The starting design is a 63-residue helical minibinder, rich in lysine and glutamate, and its target is a Brix domain-containing protein from an unclassified Methanobrevibacter. The model finds no reliable way to seat it on the target. All structures and outcomes here are computed predictions, not measurements.

Target: MLISTSRKPSQKTRKFCKNLAYATDSTSVNRGKMNMRELLLKTIEVDEYNLAVVNEIKGNPSRISFYSNKGELLLTILIGVTLAKEKSNIAPSKLKLVSEVKELDVLSEILDLDLVDKAEDNYILVSKSDDSVARIHFINKFGDKREFQINVKKILEVTND

Starting design: MKEKGKKMSKKEKKEELEYLLEKYFNYYIIYKDDKDHPGYKDIKKDLEEIKKEYEELLKLFNQ

The predicted pose of the binder on its target:
Amino acid sequence: MLISTSRKPSQKTRKFCKNLAYATDSTSVNRGKMNMRELLLKTIEVDEYNLAVVNEIKGNPSRISFYSNKGELLLTILIGVTLAKEKSNIAPSKLKLVSEVKELDVLSEILDLDLVDKAEDNYILVSKSDDSVARIHFINKFGDKREFQINVKKILEVTND
Amino acid sequence: MKEKGKKMSKKEKKEELEYLLEKYFNYYIIYKDDKDHPGYKDIKKDLEEIKKEYEELLKLFNQ
Repeated sequence: MLISTSRKPSQKTRKFCKNLAYATDSTSVNRGKMNMRELLLKTIEVDEYNLAVVNEIKGNPSRISFYSNKGELLLTILIGVTLAKEKSNIAPSKLKLVSEVKELDVLSEILDLDLVDKAEDNYILVSKSDDSVARIHFINKFGDKREFQINVKKILEVTND
Repeated sequence: MKEKGKKMSKKEKKEELEYLLEKYFNYYIIYKDDKDHPGYKDIKKDLEEIKKEYEELLKLFNQ
């Protein structure tokens, strides 16, 4: 997956995109002055099938929209984030998805992961939350929950603009 | 914004108008759907300010 942002991103949003890229074995690129068509062309140019665009409010990452490289909107989520204090350049291998929230199962297709019922290590965990729609944790190859996490506040329907 | 907008090329004005429109839409989604956002109390005021900036720059762009 290719990851980019809205224009003029904060440092917090840039760090979020780096954390997400490392956690999902994805590539992050600067938005610069690229429009949406140029971002989609960049996605194809780097041999990625899907694009994630991160939007912010007052310097806080607040929404992710996932697109196919043909420009089809696949998923939009409203988010809060907890960033990792430690930088890691280790990409996960054989990353899996464990999901308790059916509406987010599509992340397995977007990230090209195996959707499994259970895993012990090296997986993304989408869990139910009392305070929000879901919480996304990242479990490393040792079975340890990483500090980087995403709070999913709402899942927007593709046709709800 | 008026003085800065007057010094901008037509291409730069267009790029800034697109940015303001994207920003407005993003803030509007949060205002509508995320009342628990840390900045929520200010979002209504922010929407008004973004709209005002957009309208002022649009007038300069159309001159």

Substitutions are always in the binder. Each design is compared with the template, the best sequence so far.

## Design 1: Ile30Tyr

Ile30Tyr ranks lower than the template. A branched aliphatic side chain in helix 2 becomes a larger aromatic one, but neither sequence has a dependable pose, so no particular contact can be blamed.

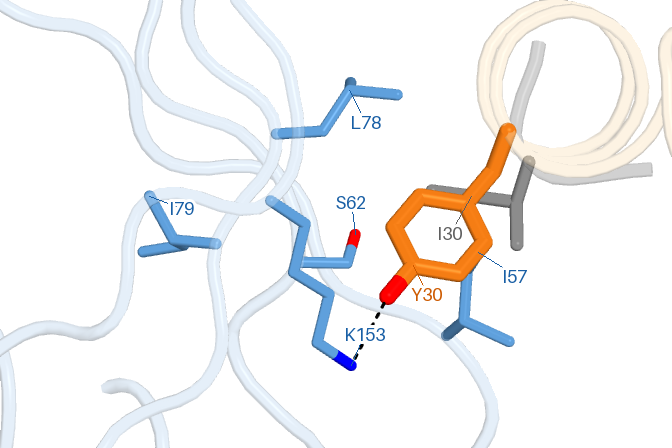
Ile30Tyr with target Ile57, Ser62, Leu78, Ile79 and Lys153; in close-ups the old side chain is gray, the new one orange and target residues blue. These views use one predicted model apiece and draw its polar contacts as dashes; the text follows the consensus of the predictions, so the two can differ.

## Design 2: Asn26Lys

Asn26Lys is predicted to weaken binding. It replaces a short, neutral amide in helix 2 with a long, positively charged side chain, and the binder's placement stays uncertain.

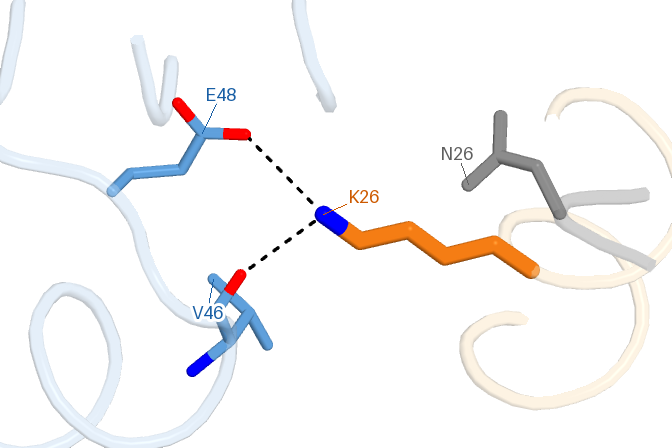
Asn26Lys with target Val46 and Glu48, the old binder overlaid on the new pose.

## Design 3: Glu22Asn/Asn26Leu

Glu22Asn/Asn26Leu comes out behind in the prediction. Helix 2 loses a negative charge and, one turn along, trades a polar group for a hydrophobic one. The two effects cannot be separated.

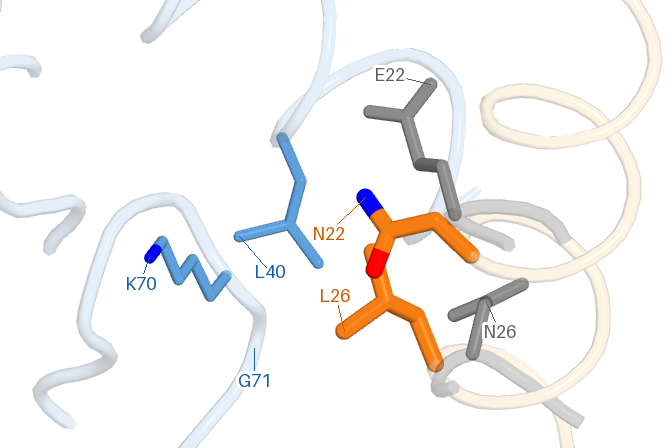
Glu22Asn/Asn26Leu with target Leu40, Lys70 and Gly71, the old binder overlaid on the new pose.

## Design 4: Glu22Arg/Ile29Thr

The calculation disfavors Glu22Arg/Ile29Thr. The pair reverses a charge and removes hydrophobic surface from helix 2, with no settled interface to show which matters.

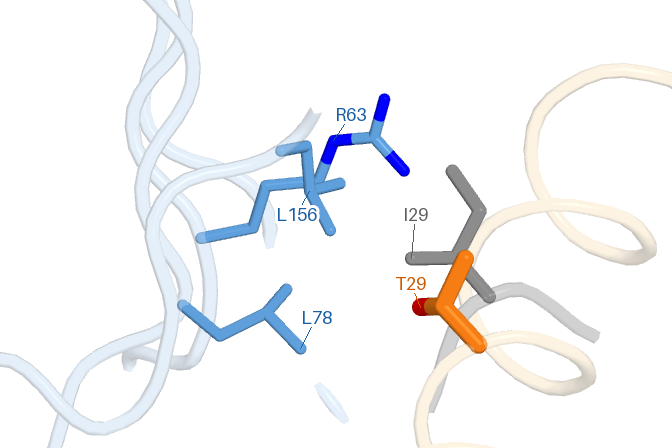
Ile29Thr with target Arg63, Leu78 and Leu156.

## Design 5: Tyr19Asp

With Tyr19Asp, the modelled interface deteriorates. Aspartate lacks the ring's broad packing surface and is a poorer helix former. Either could contribute, though the pose is too uncertain to tell.

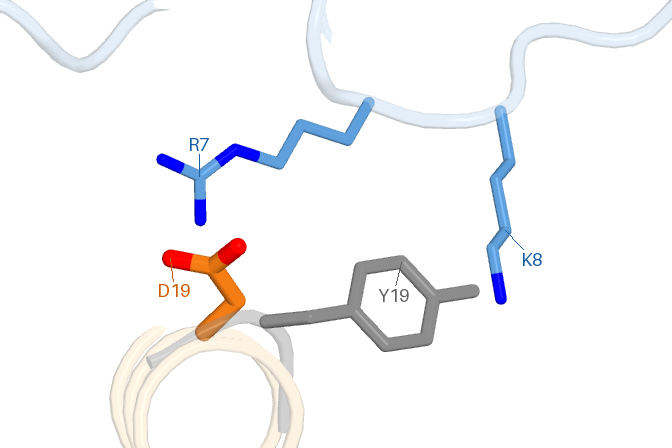
Tyr19Asp with target Arg7 and Lys8.

## Design 6: Glu18Phe/Glu22Arg

Glu18Phe/Glu22Arg ranks lower. Acids on successive turns of helix 2 give way to a ring and a cation, making the binder more positive without anchoring it.

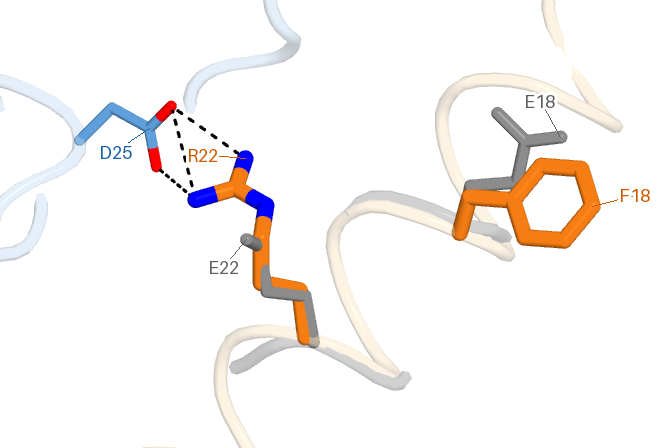
Glu18Phe/Glu22Arg with target Asp25, the old binder overlaid on the new pose.

## Design 7: Tyr27Ile

Tyr27Ile is disfavored by the calculation. This helix 2 position stays hydrophobic but loses both its ring and its hydroxyl, and the binder remains without a defined site.

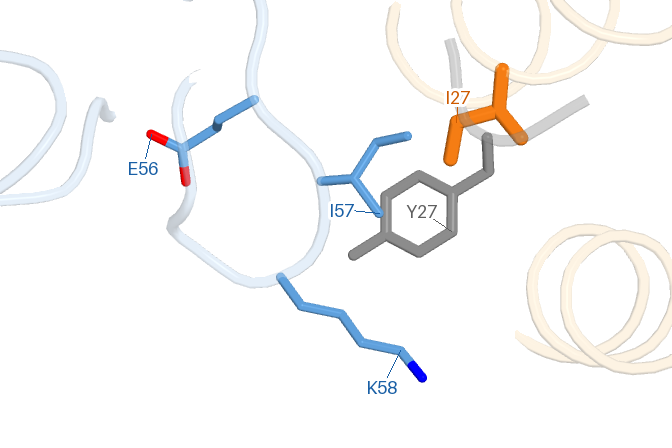
Tyr27Ile with target Glu56, Ile57 and Lys58.

## Design 8: Tyr27Phe/Asp46Glu

Tyr27Phe/Asp46Glu comes out behind in the prediction. Both substitutions are conservative, removing a hydroxyl in helix 2 and lengthening an acid in helix 3. No trustworthy contacts explain the result.

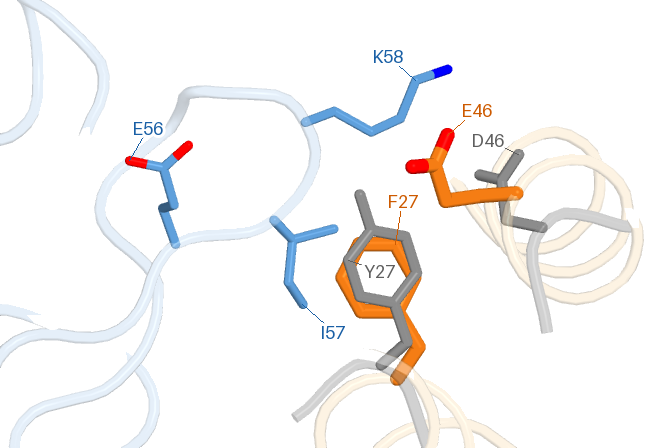
Tyr27Phe/Asp46Glu with target Glu56, Ile57 and Lys58.

## Design 9: Asp42Asn

For Asp42Asn, the prediction is weaker binding. The helix 3 side chain keeps its shape but loses its charge, which suggests that the charge is useful, although no partner can be assigned.

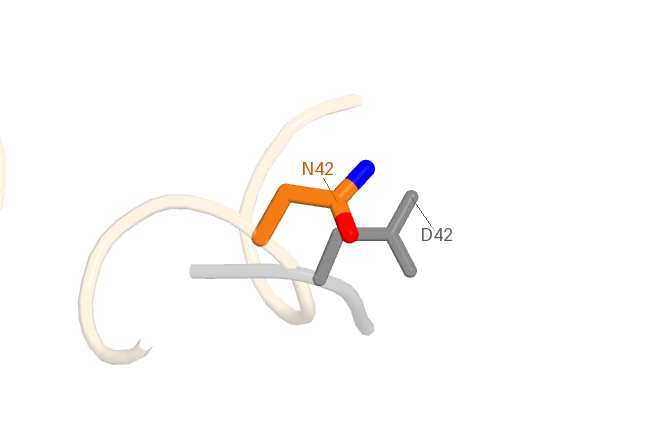
Asp42Asn, the old binder overlaid on the new pose, with no target residue close enough to draw.

## Design 10: Glu16Lys/Tyr19Phe

The modelled interface deteriorates with Glu16Lys/Tyr19Phe. A charge reversal accompanies the loss of a hydroxyl in helix 2, and the docking is still unresolved.

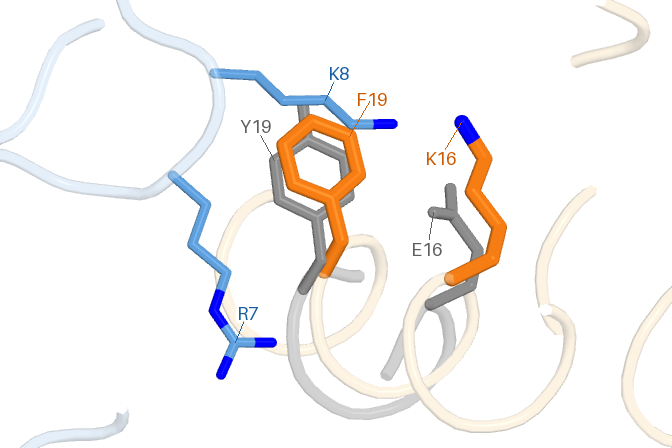
Glu16Lys/Tyr19Phe with target Arg7 and Lys8.

## Design 11: Ile30Leu/Asp34Pro

Ile30Leu/Asp34Pro ranks about level with the template and is not kept. Leucine preserves hydrophobic bulk in helix 2, while proline stiffens the following loop. A tie between poorly placed binders says little about either position.

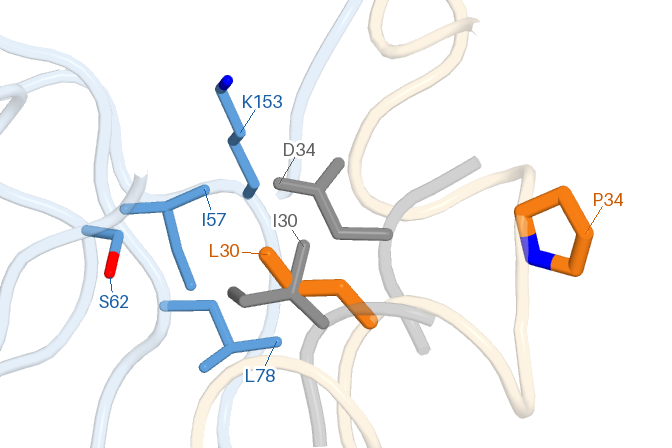
Ile30Leu/Asp34Pro with target Ile57, Ser62, Leu78 and Lys153.

## Design 12: Glu22Thr

Glu22Thr ranks lower. Threonine removes a charge and puts a beta-branched residue into a helix, either of which might be costly. No reliable pose emerges.

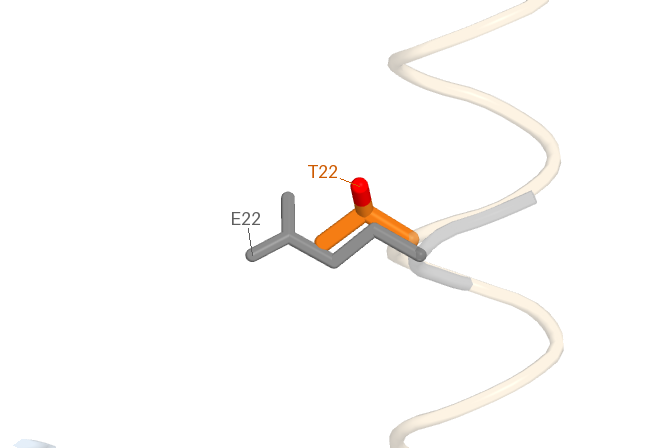
Glu22Thr, the old binder overlaid on the new pose, with no target residue close enough to draw.

## Design 13: Glu22Tyr/Tyr27Phe

The calculation disfavors Glu22Tyr/Tyr27Phe, and the placement remains doubtful. Every design so far that removes the acid at 22 or the tyrosine at 27 has fallen behind, though most carry a second substitution.

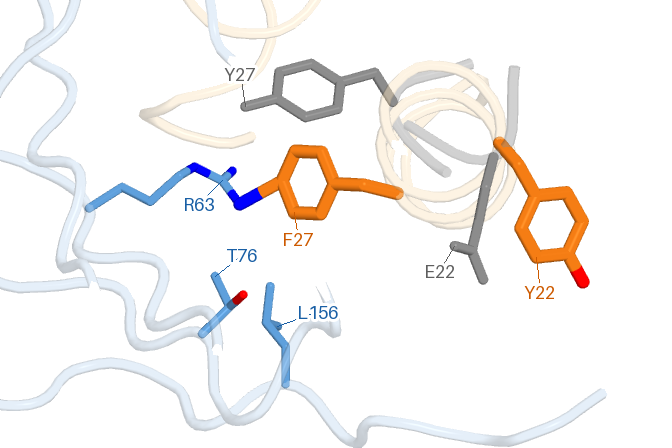
Glu22Tyr/Tyr27Phe with target Arg63, Thr76 and Leu156, the old binder overlaid on the new pose.

## Design 14: Asn26Tyr/Asp42Gln

Asn26Tyr/Asp42Gln is predicted to weaken binding, again without a firm pose. Neutralizing position 42 was already unfavorable in design 9, so the tyrosine need not be responsible.

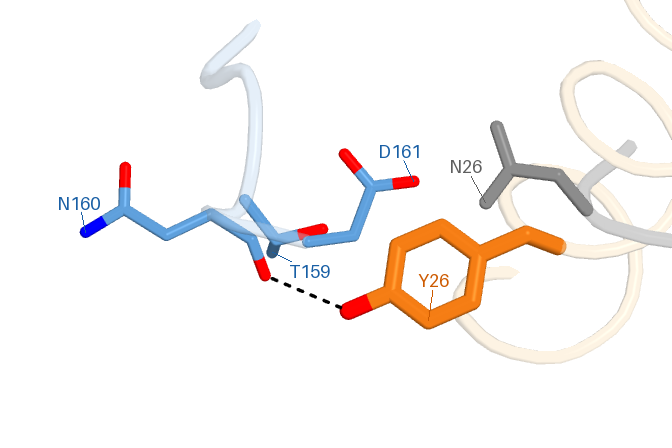
Asn26Tyr with target Thr159, Asn160 and Asp161, the old binder overlaid on the new pose.

## Design 15: Asp33Tyr/His37Arg

Asp33Tyr/His37Arg ranks far higher and becomes the template. The binder now adopts a well-defined pose. Tyr33, at the end of helix 2, packs against target Leu156, offering a nonpolar surface that aspartate could not. Arg37, in the following loop, lies near target Lys153, a pairing of like charges that would ordinarily be unfavorable.

The tyrosine's packing is the easier benefit to rationalize, but neither substitution is tested alone, so the gain belongs to the pair.

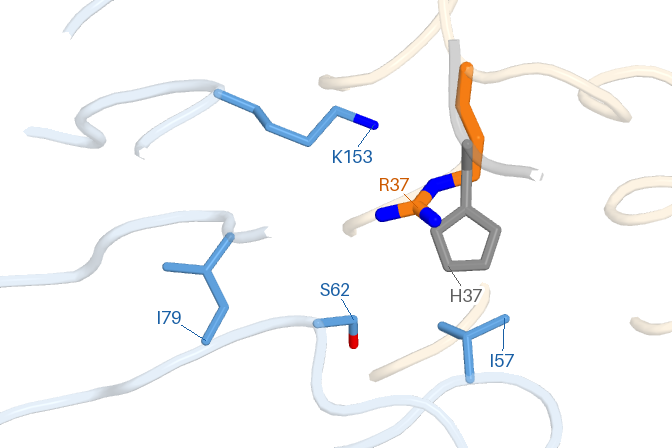
His37Arg with target Ile57, Ser62, Ile79 and Lys153.

## Design 16: Asn26His

Asn26His improves the modelled interface and is carried forward. Asn26 packed against target Asn55 and hydrogen-bonded to Arg63 and the backbone of Glu56. Histidine retains these interactions, adds a hydrogen bond to Ser62, and extends the packing across target Glu56, Ile57, Ser62 and Arg63. Elsewhere, binder Ile29 gains contact with target Arg63, while binder Glu22 loses its packing on target Ser6.

The compact imidazole ring probably suits this site because it fills more space while still donating and accepting hydrogen bonds. Lysine, leucine and tyrosine lack that combination of size and polarity, although they were tried on a template with no settled pose.

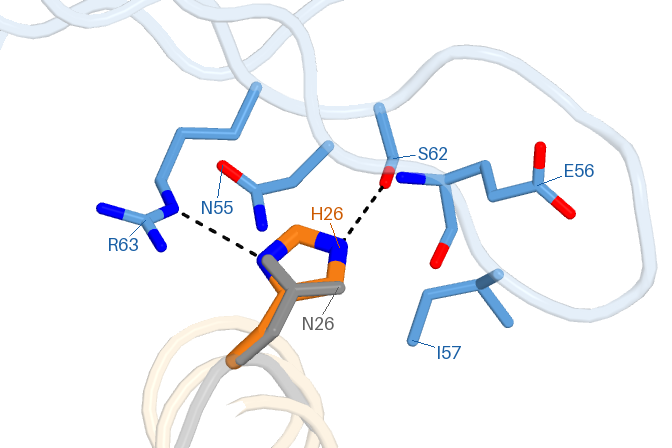
Asn26His with target Asn55, Glu56, Ile57, Ser62 and Arg63.

## Design 17: Lys59Ala

Lys59Ala leaves the prediction essentially unchanged and is not adopted. Neither side chain at this helix 3 position makes lasting contact with the target, which is consistent with the lack of effect.

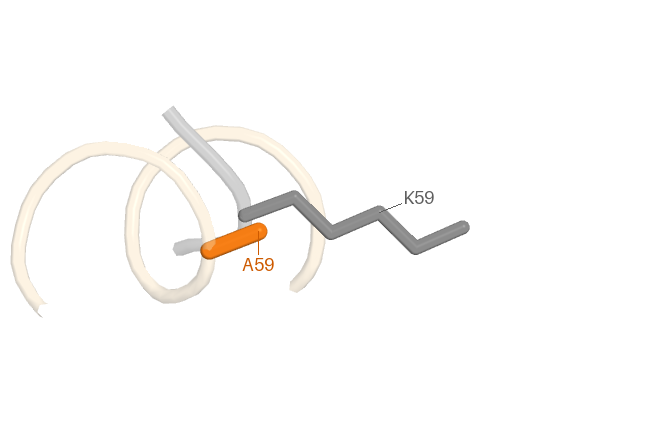
Lys59Ala, with no target residue close enough to draw.

## Design 18: Glu15Gln/His26Asn

Glu15Gln/His26Asn ranks about the same, so the template stands. In helix 2, Gln15 still packs on target Lys33 but gives up the glutamate's salt bridge to it, and its backbone gains a hydrogen bond to target Arg7. Asn26 returns to its narrower set of contacts. The salt bridge from binder Glu18 to target Arg7 disappears, as does the packing of binder Ile29 on target Arg63.

Given design 16, these losses might be expected to carry a cost. Gln15 may compensate, but the contacts do not fully explain the tie.

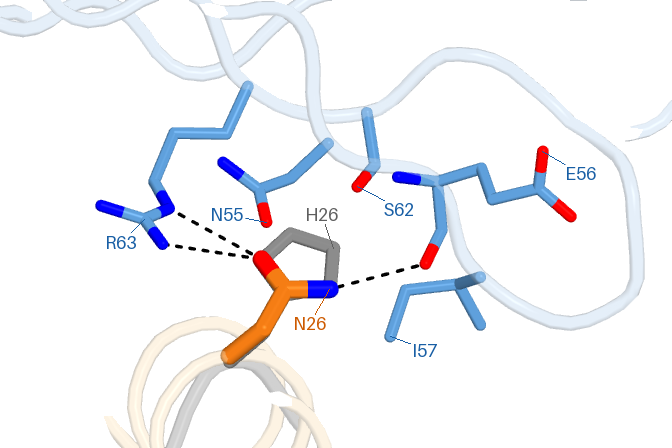
His26Asn with target Asn55, Glu56, Ile57, Ser62 and Arg63.

## Design 19: Glu22Asp/Phe25Glu

Glu22Asp/Phe25Glu comes out ahead in the prediction and becomes the template. Glu22 formed a salt bridge with target Arg31, whereas the shorter Asp22 only grazes target Ser6 and Asn55. Position 25, also in helix 2, has no persistent target contact as either residue.

Direct contacts therefore do not account for the gain. The added negative charge may complement this basic region of the target, and position 22 stays acidic, unlike its earlier replacements. Neither substitution can be credited alone.

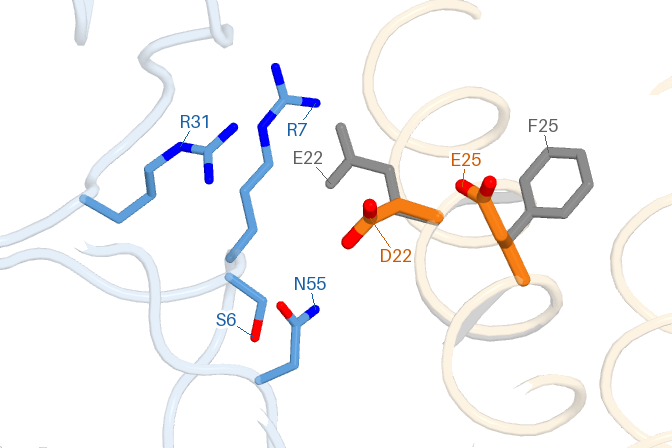
Glu22Asp/Phe25Glu with target Ser6, Arg7, Arg31 and Asn55.

## The resulting complex

The best design overall is design 19, which carries Glu22Asp/Phe25Glu/Asn26His/Asp33Tyr/His37Arg. It ranks far above the start, and its interface is predicted with confidence.

Final design: MKEKGKKMSKKEKKEELEYLLDKYEHYYIIYKYDKDRPGYKDIKKDLEEIKKEYEELLKLFNQ

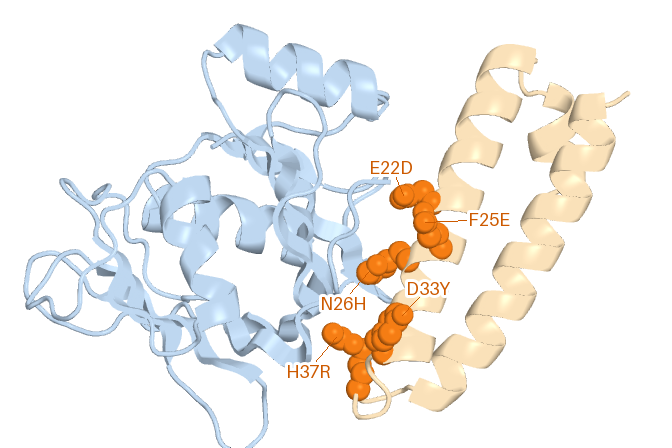
The whole final complex, with the target pale blue, the binder pale orange and side chains that differ from the start as orange spheres.

## What the target asks of a binder

The predictions favor a helix laid against the target's strands, with a compact polar ring at its center: binder His26 packs and hydrogen-bonds around target Asn55, Glu56, Ile57, Ser62 and Arg63. Aliphatic side chains at binder positions 29, 30 and 43 together cover target Ile57 and Leu78.

Tyrosines extend this surface. Binder Tyr19 lies on target Arg7 and Lys8, Tyr27 packs on Ile57 and hydrogen-bonds to the Lys58 backbone, and Tyr33 rests on Lys154 and Leu156. Binder Arg37, introduced with Tyr33 in the largest predicted gain, packs on target Ser62 and hydrogen-bonds to the Ile79 backbone, despite the nearby charge of Lys153.

Around the rim, the modelled complex pairs binder acids with target bases: Glu16 with Lys8, Glu18 with Arg7, Asp34 with Lys153, and both Asp42 and Asp46 with Lys58.

The calculation generally disfavors removing the acids at 16, 18, 22 and 42, replacing the tyrosines at 19 and 27, or putting lysine at 26 or tyrosine at 30. These cautions are tentative, since they come from uncertain poses and often from paired substitutions. On balance, the predictions favor a closely packed center that retains its hydrogen bonds, bordered by negative charge.